A two-helix minibinder on a glycine-rich surface of a transposase

The surface covered by the binder was a patch of short strands and glycine-rich loops on a transposase, whose sequence here may represent only one domain. Because glycine has no side chain, such a surface leaves much of its backbone open to a partner. The binder, a 67-residue miniprotein, met it with two helices.

Target sequence: MRKKGSLRRLVVDETTTYLWSVRHRHGQGRPCEEVVGLLRDGRRTRIVFRAGPGRAVEGGYQPGGYVSDEHGNGLNLNEPGSVRALVDEAAGRGLLPGPREQQVDGWALLPGAAARRAAAATPATPPGTPPGP

Starting binder: SIREEIKLLKIELESNIKMYEKFRERAKAKGATKRTREHYRRMAENAYKNIEYLKELIKELEKELAQ

This is the structural model for those sequences.
């Protein structure tokens, strides 16, 4: 059974906005996968997390969108911050903007995206902090 | 085949058990921040959920194979 998600907006900056969705997919007896779909300017990128050894994808009747690897990296793909981290990591690798259609291995992006997600959760310098001399 | 699917699921199950044990231990680490411990607690919980799911799926497939 395939789960379909709604398209949502991810605003990266004043000129960069993606439409995004997350889909959980599985066939009978086949490994589950989570697919993050990104659309911008007619260009479609699918970031795929397929379950396998050391690569866990949350399963069951109501999958929550969680993916994790054996090294302790994990993301809840239903959270916009997780999707933003994946977008930033893919862009930093030169994968975005890509060809009109592309599929990207999510597990390759996961360590960097998880690090970006963790860094974003660290308290920022308070707004009143003056710039250096 | 059903037999091949069971093999792959058992490999995945073993992987999730190892991940559960690792993350459970990391969630108890006294030198880690509260945020880091909570992160690993959540990862362990997700691995545990997957273990239960995989056990049930394998059980159903083994029953079907035996028929």

All structures and shifts in binding described here were computed predictions, and none was measured at the bench. Each mutant was made from and compared with the parent sequence, meaning the best design up to that point.

1. S15A removed a hydroxyl from the binder's first helix, where serine had hydrogen-bonded to the backbone of target G54. The mutant was predicted to bind more weakly and was set aside. It could not be placed on the target with confidence, but alanine's side chain cannot form that bond, which was the likely cost.

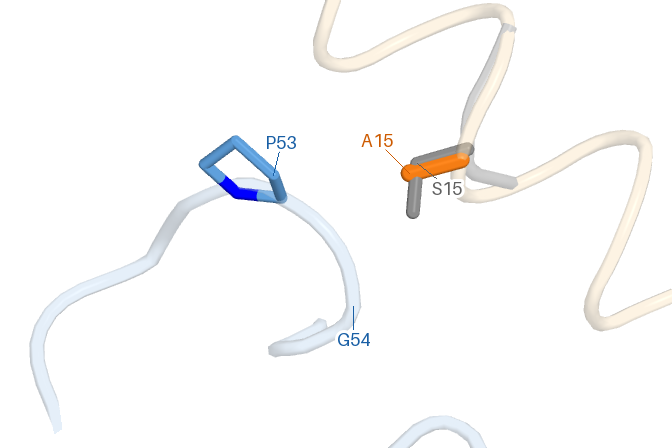
S15A laid onto the parent's pose near target P53 and G54, with the old side chain in gray, the new one in orange and target residues in blue. Here and below, any dashes link polar atoms that lie close in one sampled model; the discussion ignores those that don't recur across predictions.

2. Y53H put a smaller ring on the second helix, where tyrosine had rested against target G59 and G60. Predicted binding was stronger, and the change was kept. Histidine retained both contacts and added a hydrogen bond to the G59 backbone. The binder also shifted: its L8 met target R30, its E12 bonded to the backbone of target C32, and its R35 bonded to target T122, while its K22 lost a bond to the backbone of target E70. The benefit may have come partly from this repositioning.

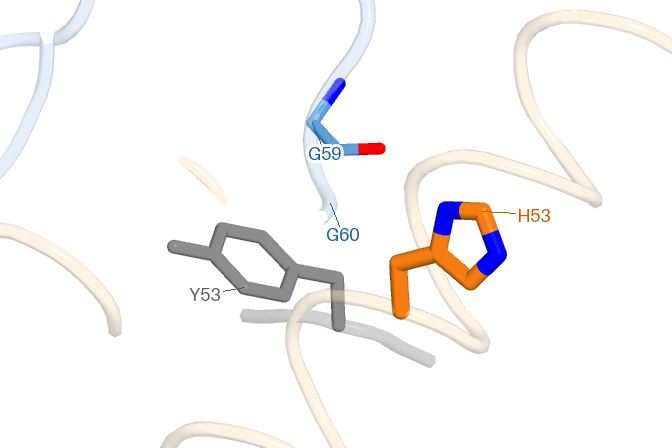
Y53H beside target G59 and G60.

3. M19V and N46K changed one residue on each helix. The methionine had lain across target G54, A56, S68 and D69, and the asparagine against target Y66. The pair was predicted to destabilize the complex severely and was dropped. No reliable arrangement of the chains emerged. A short, branched valine probably could not span the methionine's patch, although the lysine may also have contributed.

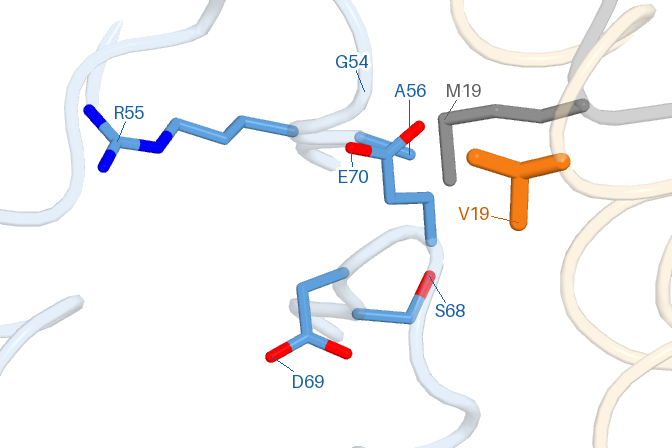
M19V among target G54, R55, A56, S68, D69 and E70.

4. N50A trimmed a second-helix asparagine that lay against target E58. Predicted binding was far weaker, so the parent sequence stood. The mutant's position on the target was uncertain. The asparagine had bonded to the backbone of target V57 and G59 in the starting design, which suggested that its polar amide suited this site.

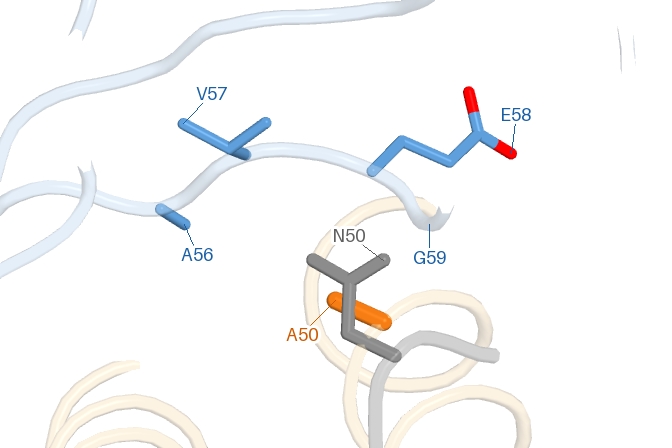
N50A near target A56, V57, E58 and G59.

5. M43Y introduced an aromatic ring on the second helix, where methionine had touched target G72. This mutant was predicted to bind much more weakly and was discarded. It found no dependable fit, perhaps because a broad, rigid ring could not be accommodated where the helix came close to the target's backbone.

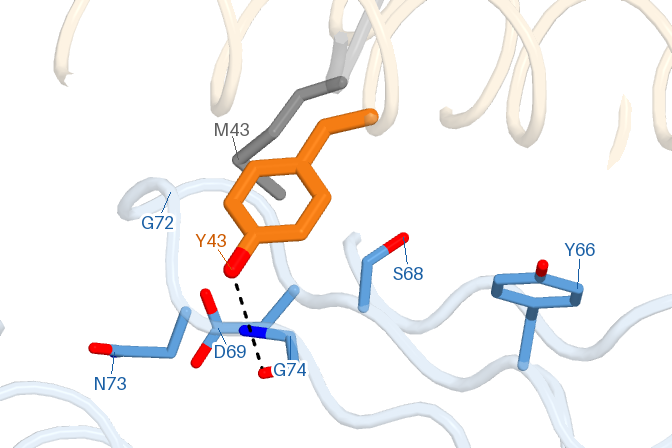
M43Y with target Y66, S68, D69, G72, N73 and G74.

6. N50D replaced the binder's amide next to target E58 with a carboxylate of almost the same shape. The change was predicted to destabilize the complex greatly, and asparagine stayed. There was no trustworthy structure to inspect, but repulsion from E58 was plausible. Aspartate, like alanine, also lacks a side-chain hydrogen-bond donor, a loss that could account for both results.

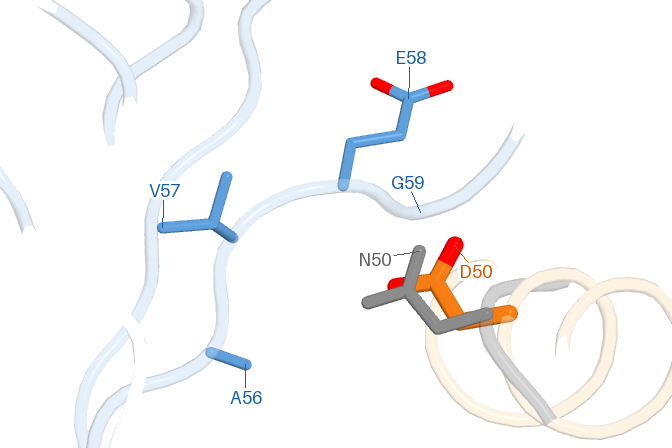
N50D laid onto the parent's pose near target A56, V57, E58 and G59.

7. K49Y exchanged a second-helix lysine, which had formed a salt bridge with target E58, for tyrosine. Predicted binding was much weaker, and the change was not kept. The docking was too uncertain to yield new contacts. Removing a positive charge beside the acidic residue was the simplest interpretation.

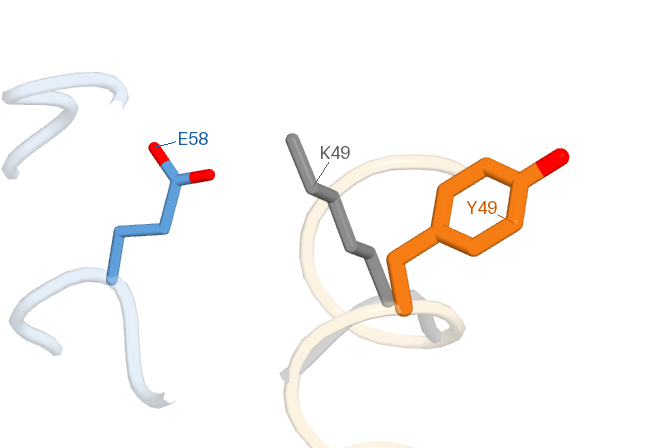
K49Y laid onto the parent's pose beside target E58.

8. L8H placed a polar ring on the first helix, where leucine had leaned on target G29 and R30. The mutant was predicted to bind more tightly, and L8H joined Y53H in the parent sequence. Histidine hydrogen-bonded to the backbone of target G29 and lay against R30 and P31. It probably suited the loop by offering both a flat face and a polar group. The gain came even though binder R35 lost its bond to target T122 and binder H53 lost both its bond and its packing with target G59.

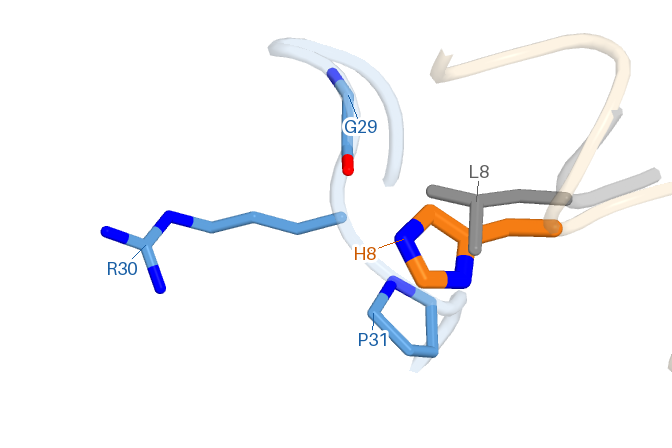
L8H beside target G29, R30 and P31.

9. N16S and K22L altered two first-helix residues that had only grazed target A56 and E70, respectively. Predicted binding was far weaker, and neither change was retained. The new side chains made equally marginal contact. Binder M19 lost its packing against target E70, while binder H53 regained contact with target G59 and bonded to the G60 backbone. These contacts did not explain so large a decline, though losing a positive charge near E70 may have mattered.

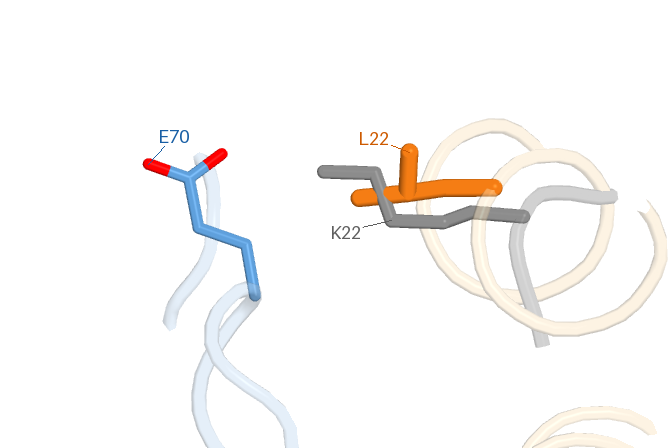
K22L beside target E70.

10. E12L removed a first-helix glutamate that had bonded to the backbone of target C32 and touched target A51. The mutant was predicted to bind far more weakly and was rejected. Leucine only brushed target A51 and G52, and the binder shifted, losing the bond from its H8 to target G29 and the contact of its F23 with target E70. The carboxylate had probably anchored the helix by accepting a backbone hydrogen bond, which a hydrocarbon cannot do.

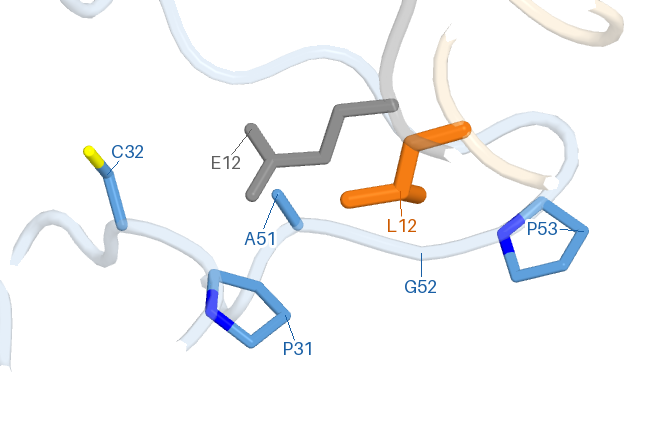
E12L with target P31, C32, A51, G52 and P53.

11. F23M and R26T came together late in the first helix. The phenylalanine had covered target E70 and G72, while the arginine had made only light contact with target E70 and H71. The changes were predicted to destabilize the complex sharply and were left behind. The binder could no longer be positioned reliably. Loss of a flat ring against the target's backbone was a possible cause, but the two effects could not be separated.

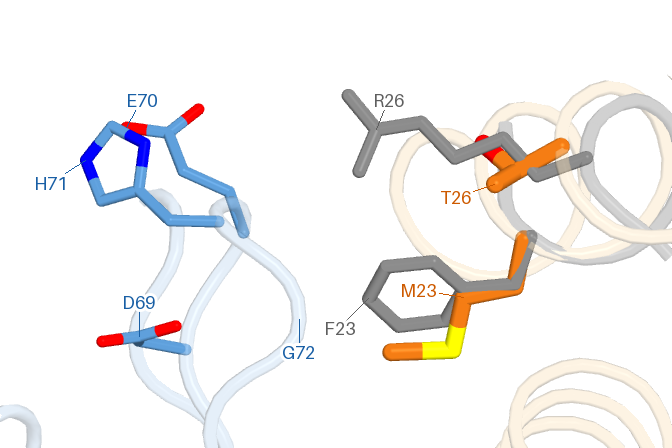
F23M and R26T laid onto the parent's pose near target D69, E70, H71 and G72.

12. E5D shortened a first-helix glutamate that had skimmed target G27, Q28 and G29, and L57W enlarged a second-helix leucine that had touched target Y61. Predicted binding was much stronger, and both changes entered the parent sequence. Aspartate sat against target G27 and hydrogen-bonded to the backbone of Q28 and G29, while tryptophan spread over target H26, C32 and G59. The shorter acid may have met the loop at a better distance, and the indole may have buried more surface. Neither was tried alone, so the gain belonged to the pair.

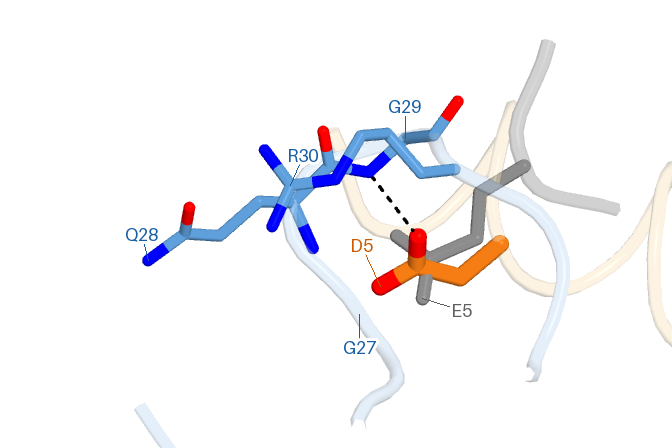
E5D beside target G27, Q28, G29 and R30.

13. N46H replaced the second-helix asparagine that rested on target Y66. The change was predicted to stabilize the complex and was carried forward. Histidine kept the Y66 contact and added a hydrogen bond to target E58. Its ring seemed well suited to a site flanked by an aromatic residue and an acid, since imidazole can pack against one while donating a hydrogen bond to the other.

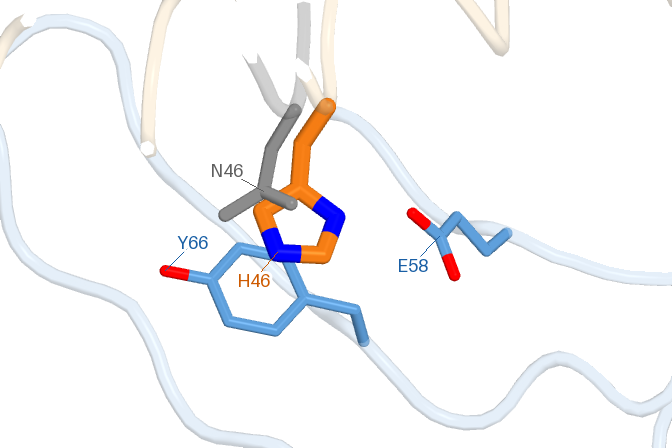
N46H with target E58 and Y66.

14. H39N shortened a second-helix residue that had hydrogen-bonded to the backbone of target G72. The mutant was predicted to bind much more weakly, so histidine remained. Asparagine made no consistent contact with the target, and the binder adopted a different pose. Although an amide can also donate a hydrogen bond, it probably lacked the reach or geometry needed here.

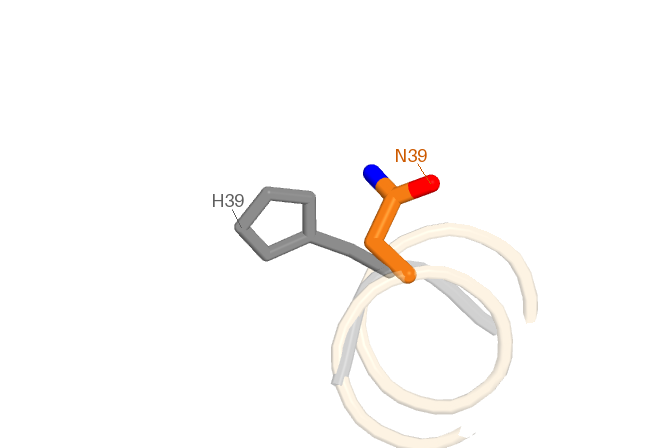
H39N with the old binder laid onto the new pose, and no target residue near enough to be drawn.

15. Y40S removed a large second-helix ring that had made only glancing contact with target H71 and G72. Predicted binding was far weaker, and the parent sequence was unchanged. The complex was poorly defined, and the tyrosine's slight contacts did not account for the result. The ring may instead have supported the binder's own fold or neighbouring side chains.

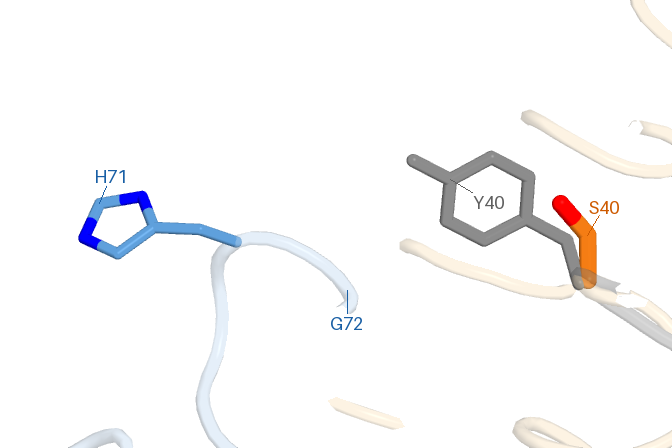
Y40S laid onto the parent's pose near target H71 and G72.

16. M43L substituted leucine for the second-helix methionine, which by then touched target Y66, G72 and G74. Predicted binding was essentially unchanged, and methionine was retained. Leucine preserved the contacts with Y66 and G72 but not G74. Set beside the tyrosine result, this suggested that the site accepted a medium-sized hydrophobic side chain more readily than a bulky aromatic one.

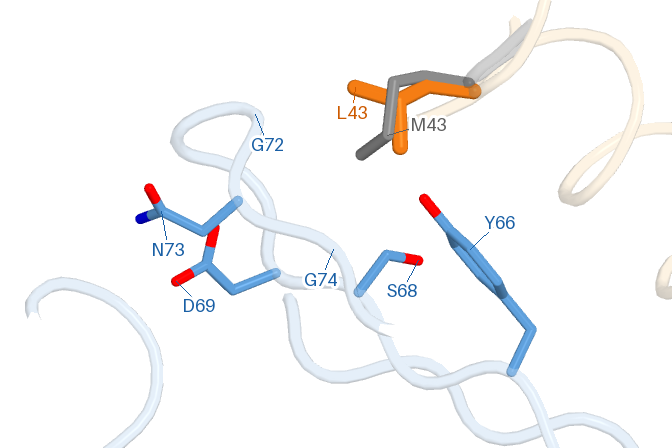
M43L with target Y66, S68, D69, G72, N73 and G74.

17. M19L was combined with H39N. The binder's methionine had spanned target G54, A56, S68, D69 and E70, and its histidine had bonded to the backbone of target G72. The pair was predicted to destabilize the complex greatly and was not adopted. No convincing placement was found. Because H39N alone had caused a large decline, the result said little about leucine at position 19.

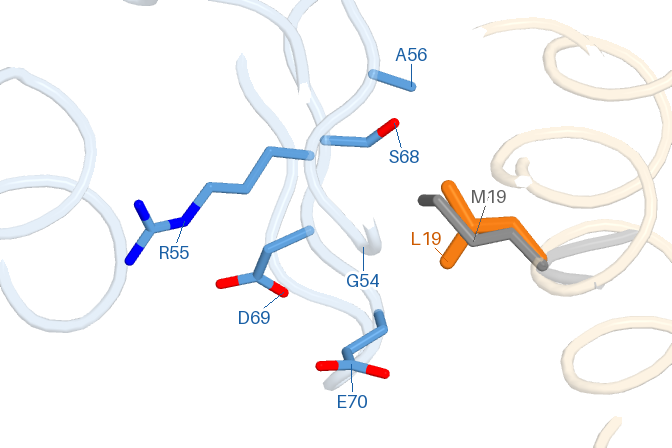
M19L laid onto the parent's pose among target G54, R55, A56, S68, D69 and E70.

The best design carried E5D, L8H, N46H, Y53H and L57W. It was predicted to bind far more tightly than the starting binder, and its interface was modelled with confidence.

Final binder: SIREDIKHLKIELESNIKMYEKFRERAKAKGATKRTREHYRRMAEHAYKNIEHLKEWIKELEKELAQ

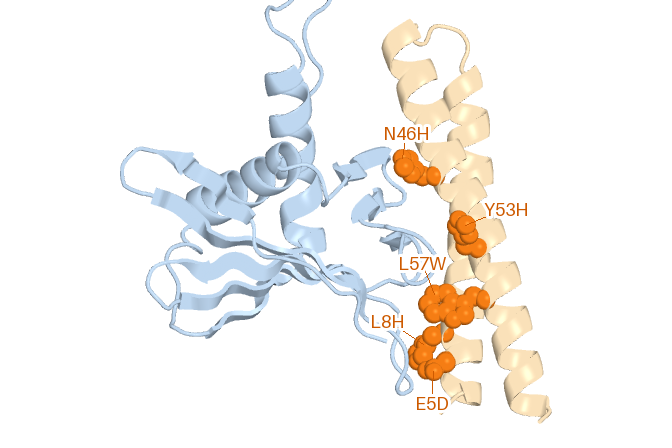
The whole final complex, with the target in pale blue, the binder in pale orange and the side chains that differ from the start as orange spheres.

On this target, the predictions favored polar side chains able to reach exposed backbone. In the final model, binder D5 and H8 bonded to target G29, binder E12 to target C32, binder S15 to target G52 and G54, and binder H39 to target G72. Nonpolar packing accompanied these bonds: binder I11 lay on target P53, binder M19 spanned the patch around target A56 and S68, and binder F23 and M43 met at target G72. Methionine and leucine served about equally at position 43.

Along the second helix, the favored design used rings at particular sites. Binder H46 linked target E58 and Y66, binder H53 ended up against target Y61 with a hydrogen bond to Q62, and binder W57, which arrived together with D5, covered target H26 and C32.

The predictions argued against removing the binder's hydrogen-bonding groups at positions 12 and 15, shortening H39, or placing tyrosine at 43. They also favored keeping binder Y40, K49 and N50, although none was among the main contacts of the final model. The paired changes M19V with N46K, N16S with K22L, and F23M with R26T were likewise disfavored, with no way to tell which member of each pair was responsible.